Our starting design was an 89-residue helical minibinder, modelled against the protein component of ribonuclease P from a Clostridiaceae bacterium. Its first helix lay across the target's strands, and its third ran beside a basic target helix.

The target: MMTRAGRLTNNRDFTRVYRKGTWKRGRFIGLHFLKHRGRYASGSARVGFTVNRSLKNAVERNRMKRLLREAFRLSQLIIMPGVDMVVSGRWKKESEPRLPDLIDELQKLITEAGIGSIASPCEKNISENNLD

The starting binder: QDAEGLLFYLDYLFNMVDEPEADKMYDEVAKELSEGKVIKELEELMEAAEEKDVSPEEMKEIMENVLEAYKGKGVSGKEYLKAVIKAIQ

Predicted starting complex, target first:
């Protein structure tokens, strides 16, 4: 596993995700992803984060990015090798989601996209909190 | 590439620069995208960056240098993107 696993590291790779990837939209998050083939298919998965640039306050942009990174870290998602993806925040300040909502949406988008799985699904709270 | 996907790329680019004048340039281009307009400069920038294999550090430096050169001149968002393309090539 690369020590820099989880970050997109050059603009060409980010541009390829946009030009050749697939995109899915959730309520709060936009997900854009590309599954590489050939020699790049065995590489570590890479994740980039973008924020709604229409937020003019740097503190708010940094908060959105921090929330996205934290939600991803806590999601316990395992991403397939050879996947590059970009996670984008798409909420207004007054409609900011709670962290559990972001975690749930990330899990849903990524598993529905077929690019990852939850590391411990059977250890999720089985009390059915998430099924209503 | 639809308008929503182009907006994500625009967000990616403009998150490299954190200056008030960049806010205005971003807003101009983002508004046109929301109106469904084709933004050739954004597509050309993507192509140029891919062709030249521009690193994130190089892209940030290019965007900052071009922004500094145009500071205070009232350059439109599209004019800014054209200048970035030229600096890449």
């Amino acid at each position: 596993m690369m020590t820099r696993a989880g970050r997109l590291t050059n603009n060409r790779d980010f541009t390829r995700v946009y030009r050749k990837g697939t995109w899915k939209r959730g309520r709060f998050i936009g997900l854009h992803f590309l599954k590489h083939r050939g020699r790049y298919a065995s590489g570590s998965a890479r994740v980039g984060f973008t924020v709604n640039r229409s937020l003019k306050n740097a503190v708010e942009r940094n908060r959105m990015k921090r929330l996205l990174r934290e939600a991803f870290r806590l999601s316990q998602l395992i991403i397939m090798p050879g996947v590059d993806m970009v996670v984008s925040g798409r909420w207004k300040k007054e409609s900011e989601p709670r962290l559990p909502d972001l975690i749930d949406e990330l899990q849903k988008l990524i598993t529905e996209a077929g690019i990852g799985s939850i590391a411990s699904p059977c250890e999720k709270n089985i009390s059915e909190n998430n099924l209503d | 590439q639809d308008a929503e996907g182009l907006l994500f790329y625009l967000d990616y680019l403009f998150n490299m620069v954190d200056e008030p004048e960049a806010d205005k340039m971003y807003d101009e281009v983002a508004k046109e995208l929301s109106e469904g307009k084709v933004i050739k400069e954004l597509e050309e920038l993507m192509e140029a960056a891919e062709e030249k294999d521009v690193s994130p550090e190089e892209m940030k430096e290019i965007m900052e240098n071009v922004l500094e050169a145009y500071k205070g001149k009232g350059v439109s968002g599209k004019e800014y993107l054209k200048a970035v393309i030229k600096a890449i090539q």

On the binder's first helix, F8 rested against target G30, S88 and R90, while Y9 and Y12 met target F14. On the third, M46 covered target T15, Y18 and R19, and E47 and E50 paired with target arginines. All structures and binding effects described here came from computation, with nothing measured experimentally. Each variant was compared with the reference, meaning the best design up to that point.

We begin with E4D/V17Y, a poorer predicted binder than the start. Binder E4 had formed salt bridges with target R25 and R90, and the V17 backbone had hydrogen-bonded to target R53. A shorter acid might not reach those arginines, but the variant could not be placed reliably, so the cause remained open.

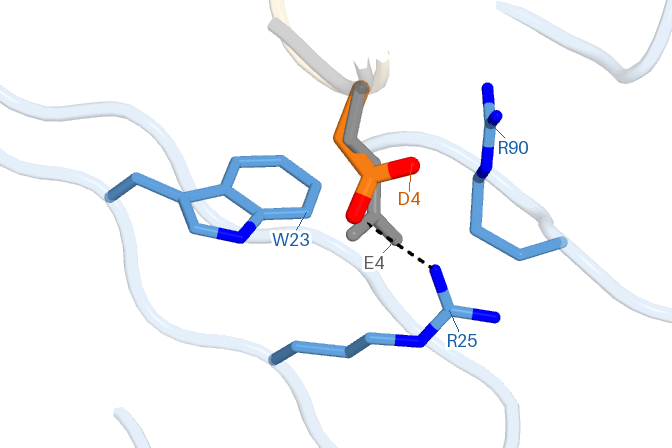
Binder edit E4D is shown near target W23, R25 and R90, with the old side chain gray, the new one orange and target residues blue. The close-ups each come from a single predicted structure, whose polar contacts are dashed; the text goes by what most predictions agree on, which may be fewer bonds.

With D18Y/A49V, predicted affinity increased greatly. Binder position 18 traded a salt bridge with target R61 for a ring lying against R53 and R61. V49 reached target N11 and T15, where alanine had only grazed N11. Arginine offers a broad surface as well as a charge, so added packing plausibly helped, though neither edit was tested alone. This became the reference.

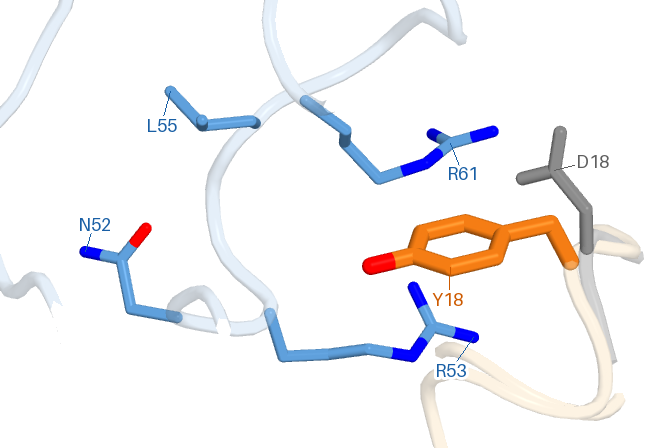
D18Y is shown beside target R53 and R61, with the old binder laid onto the new pose.

D23Y/V49N was predicted to be strongly deleterious. Binder Y23 still touched target R53 but lacked the aspartate's salt bridge, while N49 hydrogen-bonded to target N11 and stayed against T15. The new bond apparently could not make up for losing a charge pair and a nonpolar side chain.

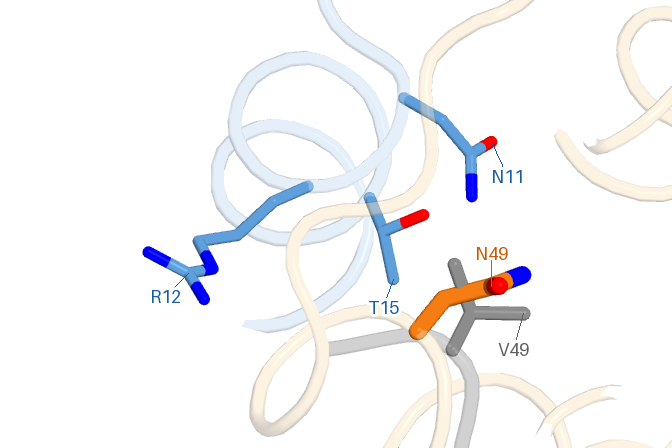
V49N is shown with target N11, R12 and T15.

Next came N15Y/V54Q, a much poorer predicted binder. Binder N15 had hydrogen-bonded to the backbone of target V51. Tyrosine gave that up for contacts with target T50, V51 and K65, and binder Y18 lost touch with target R53. Q54 kept a backbone bond to target N11. The larger ring may have disturbed a close fit despite touching more of the target.

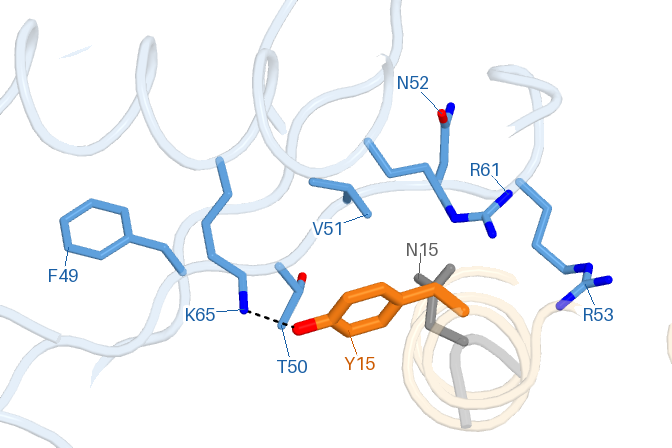
N15Y is shown among target T50, V51, R53 and K65.

Predicted affinity decreased with E50D/D53Q. Binder D50 retained salt bridges to target R16, R19 and K20 and added R12, whereas Q53 exchanged its predecessor's salt bridge to R12 for a hydrogen bond. Removing a negative charge beside this basic helix may have been the cost.

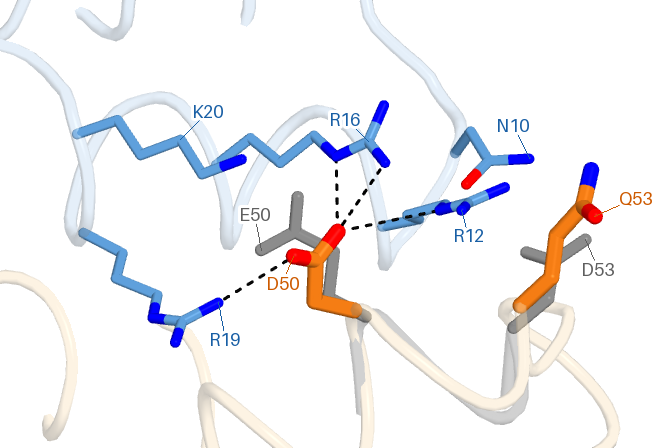
E50D/D53Q is shown facing target R12, R16, R19 and K20.

For Q1E/D11Y, predicted affinity fell sharply. Binder Q1 had bonded to the backbone of target G21, and D11 had lain against target R53 while pairing with R90. Replacing that acid with a bulky ring could have been disruptive, but there was no trustworthy bound arrangement to inspect.

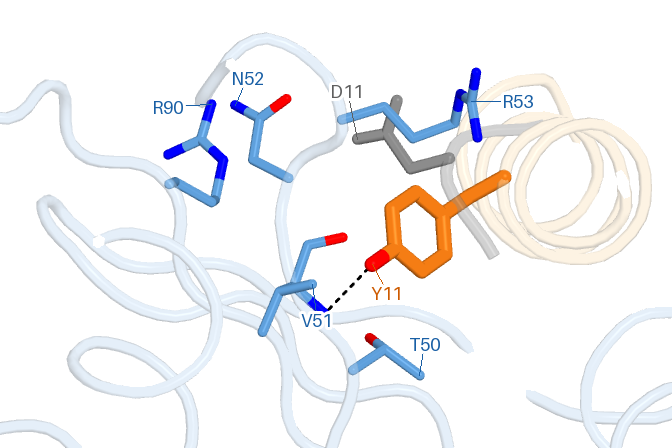
D11Y is shown near target N52, R53 and R90.

Y12H/D23E gave a poorer predicted binder. Histidine stayed against target F14 and T50 but lost the tyrosine's hydrogen bond to target N11 and its contact with target Y18, suggesting that the longer ring spanned this patch better. Binder E23 preserved the salt bridge to target R53, although binder D11 lost its own to R90.

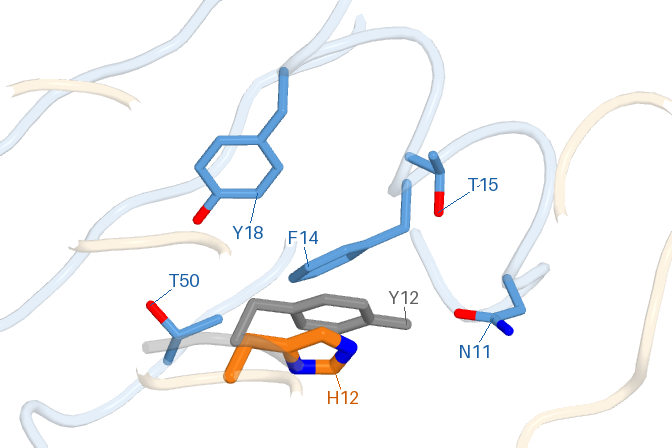
Y12H is shown with target N11, F14, Y18 and T50.

P56M/Y70L was predicted to be beneficial. Binder P56 had touched target N11, and methionine extended to target F14 as well, a suitable partner for a flexible nonpolar chain. Binder position 70 made no lasting target contact before or after, though an effect through the fold remained possible. Both edits were carried forward.

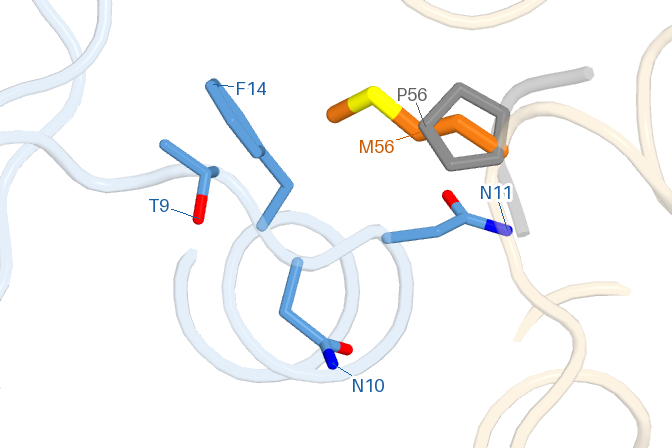
P56M is shown with target T9, N10, N11 and F14.

Y18S/M56F left predicted affinity about the same. Binder S18 lost the tyrosine's hold on target R61 and only brushed R53, while F56 spread across target T9, N10, N11 and F14. A loss at one site may have offset a gain at the other, and the reference stood.

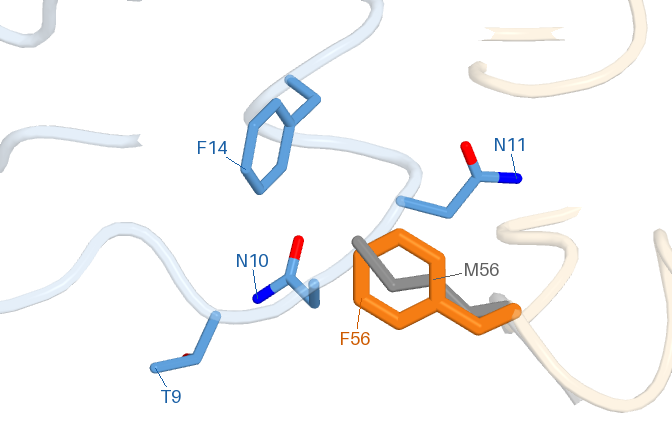
M56F is shown beside target T9, N10, N11 and F14.

D2M/M46Y was a far poorer predicted binder. Binder M2 lost the aspartate's hydrogen bond to target W23. Y46 met the same target residues as methionine had, but binder E47 no longer lay against target R19, and E50 lost its salt bridge there. The rigid ring may have crowded its neighbours.

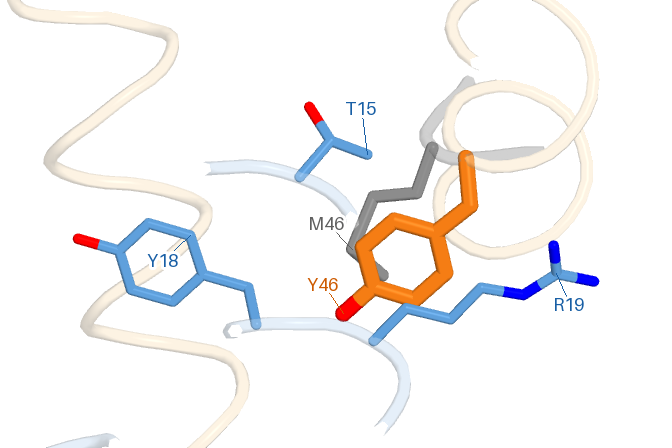
M46Y is shown against target T15, Y18 and R19.

With G5A/I39T, predicted affinity increased. Binder A5 kept the backbone hydrogen bond to target H32 and added contact with target W23. A methyl group against an aromatic ring, together with alanine's preference for helices, offered a plausible explanation. Binder T39 had no persistent target contact, but its share could not be separated. This variant became the reference.

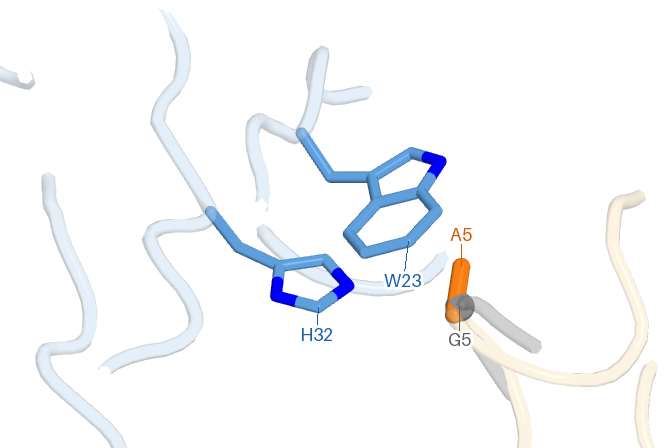
G5A is shown next to target W23 and H32.

A5F/E50Y was predicted to be neutral. Binder F5 broadened its contacts to target Y18, T22 and H32. Y50 gave up salt bridges to target R16 and R19 but lay along those arginines and R12, hydrogen-bonding to R16. The extra packing may have roughly compensated for the lost charge, and neither edit was kept.

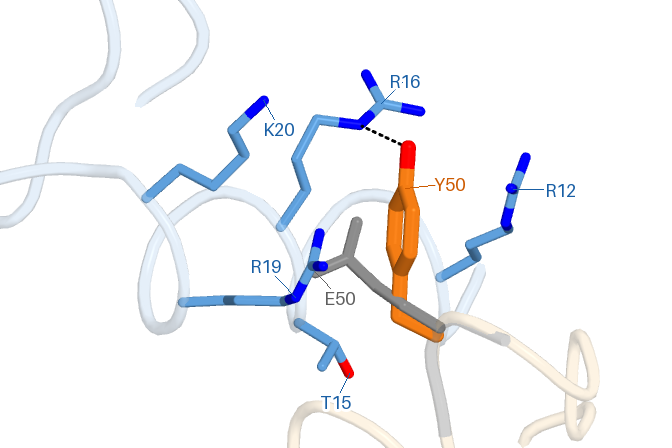
E50Y is shown among target R12, R16 and R19.

L7R/Y18I also made little difference to predicted affinity. Binder R7 lost leucine's contact with target R90, and binder D11 lost its bonds to target R53 and R90. I18 nestled against target R53 and R61, hinting that a nonaromatic side chain could serve there. The reference was unchanged.

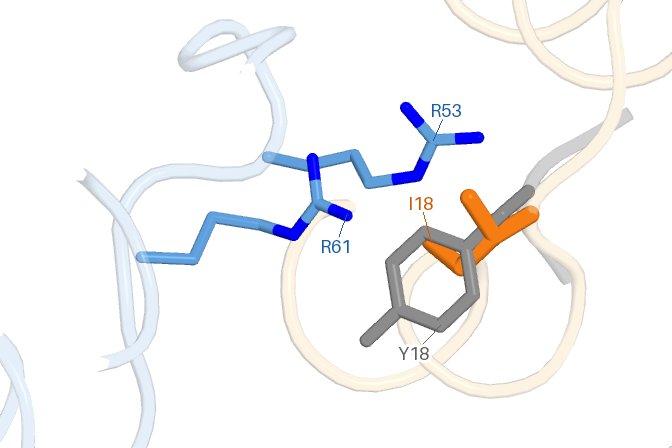
Y18I is shown with target R53 and R61.

F14M/N15V was predicted to be deleterious. Binder M14 retained phenylalanine's contacts with target R53, but the V15 side chain could not hydrogen-bond to the backbone of target V51. Nearby, binder V17 and Y18 lost contacts with target R53 and R61, respectively. Valine's branched shape may have unsettled this end of the helix.

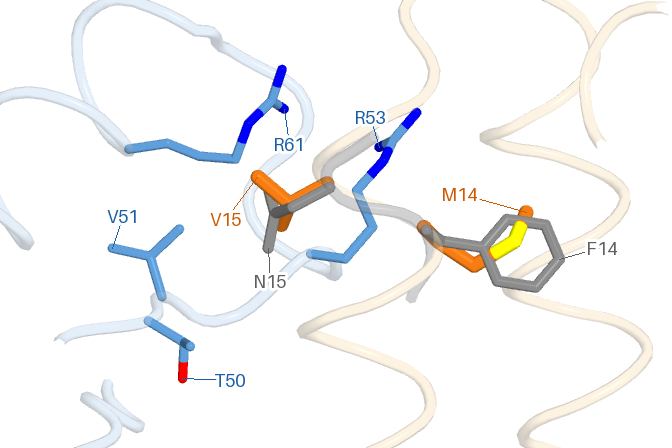
F14M/N15V is shown near target T50, V51, R53 and R61.

M46H/E50H brought a large decrease in predicted affinity. Binder H46 kept contact with target R19 but lost target T15 and Y18, and H50 merely skimmed R19, with the salt bridges gone. Histidine, polar and mostly uncharged, seemed to replace neither methionine's nonpolar surface nor glutamate's charge.

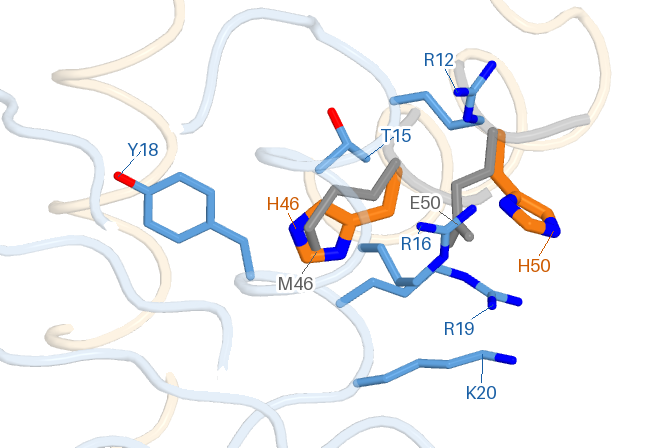
M46H/E50H is shown facing target T15, R16, Y18 and R19.

M46W/M59K was likewise a much poorer predicted binder. Binder W46 met target Y18 and R19 but lost T15, and position 59 remained at the fringe of target N11. Farther away, binder A5 and N15 lost their hydrogen bonds to target H32 and V51. Tryptophan may have shifted the whole binder, although lysine could also have contributed.

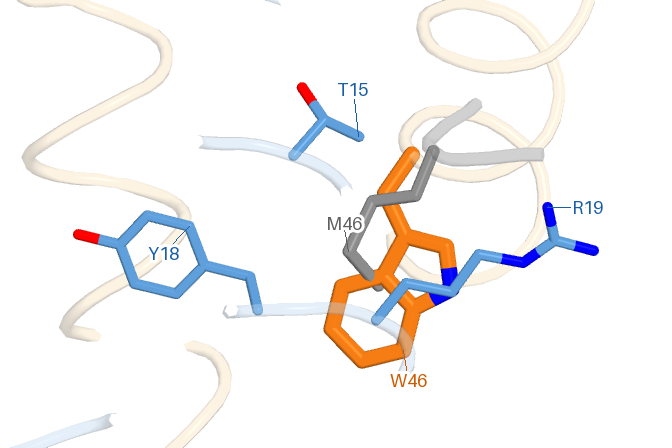
M46W is shown with target T15, Y18 and R19.

For N15S/E50D, the predicted effect was neutral, and the reference stayed. Binder S15 lost the bond to target V51, while D50 added salt bridges to target R12 and K20. Either these changes balanced, or that bond was dispensable and a small polar residue simply fitted better than tyrosine or valine had.

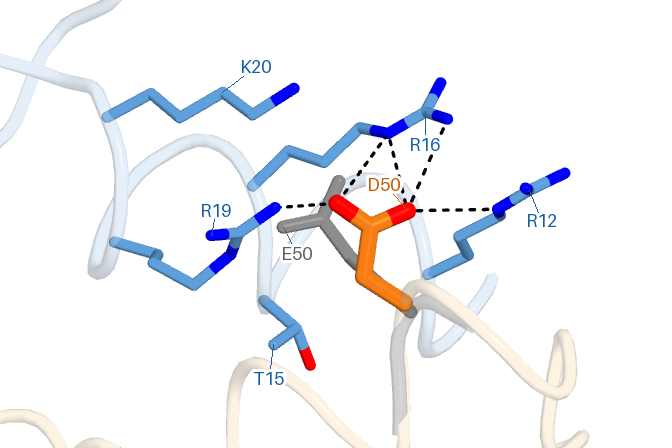
E50D is shown among target R12, R16, R19 and K20.

E47Q/V54Y left predicted affinity essentially unchanged and was not retained. Binder Q47 stayed against target R19 without a salt bridge, perhaps tolerably because binder E50 still supplied one. Position 54 bonded to target N11 through its backbone, which tyrosine could do as well as valine.

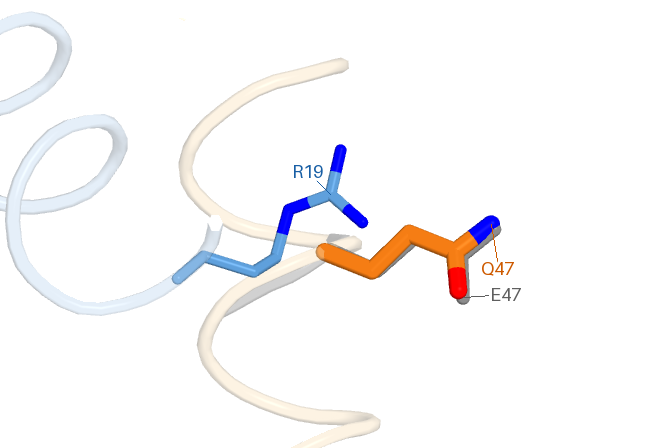
E47Q is shown beside target R19.

A5Y/E50D was neither a better nor a poorer predicted binder. Binder Y5 touched target W23 but lost the backbone bond to H32, while D50 again paired with target R12, R16, R19 and K20. Exposed salt bridges compete with water, which may explain why adding them brought no net gain.

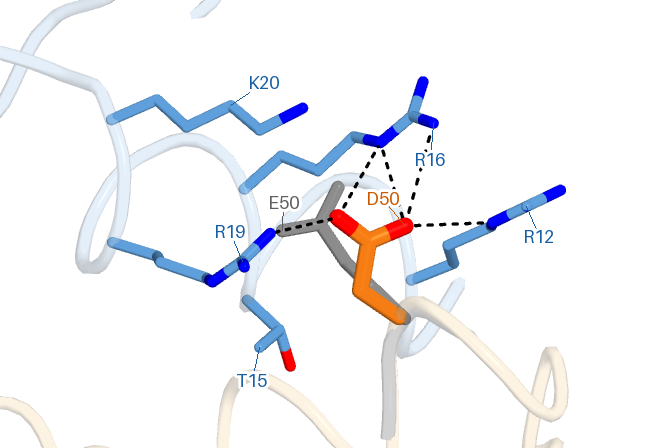
E50D is shown with target R12, T15, R16, R19 and K20.

The best design overall therefore carried G5A/D18Y/I39T/A49V/P56M/Y70L. It was a far better predicted binder than the start, with a confidently modelled interface.

Its sequence: QDAEALLFYLDYLFNMVYEPEADKMYDEVAKELSEGKVTKELEELMEAVEEKDVSMEEMKEIMENVLEALKGKGVSGKEYLKAVIKAIQ

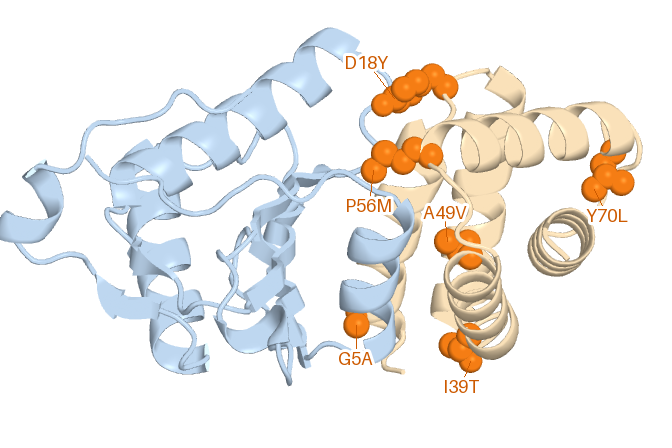
The whole final complex is shown with the target pale blue, the binder pale orange and side chains that differ from the start as orange spheres.

So what did this target want? The predictions favored modest additions of packing around an existing core, in which binder F8 lay on the strands and Y9 and Y12 met the target's helix. They favored alanine at binder position 5 against target W23, a substantial side chain such as tyrosine at 18 against target R61, valine at 49 against target T15, and methionine at 56 reaching target F14. Because edits came in pairs, each individual preference remained an inference.

They also favored keeping tyrosine at binder position 12, a small polar residue at 15, flexible methionine at 46, and acids at 4, 11, 23 and 53 near the target's arginines. Charge at binder 47 and 50 appeared more negotiable. The things to avoid were rings at binder 11, 23 or 46 and bulky or branched nonpolar groups at 15, since every variant containing one was a poorer predicted binder.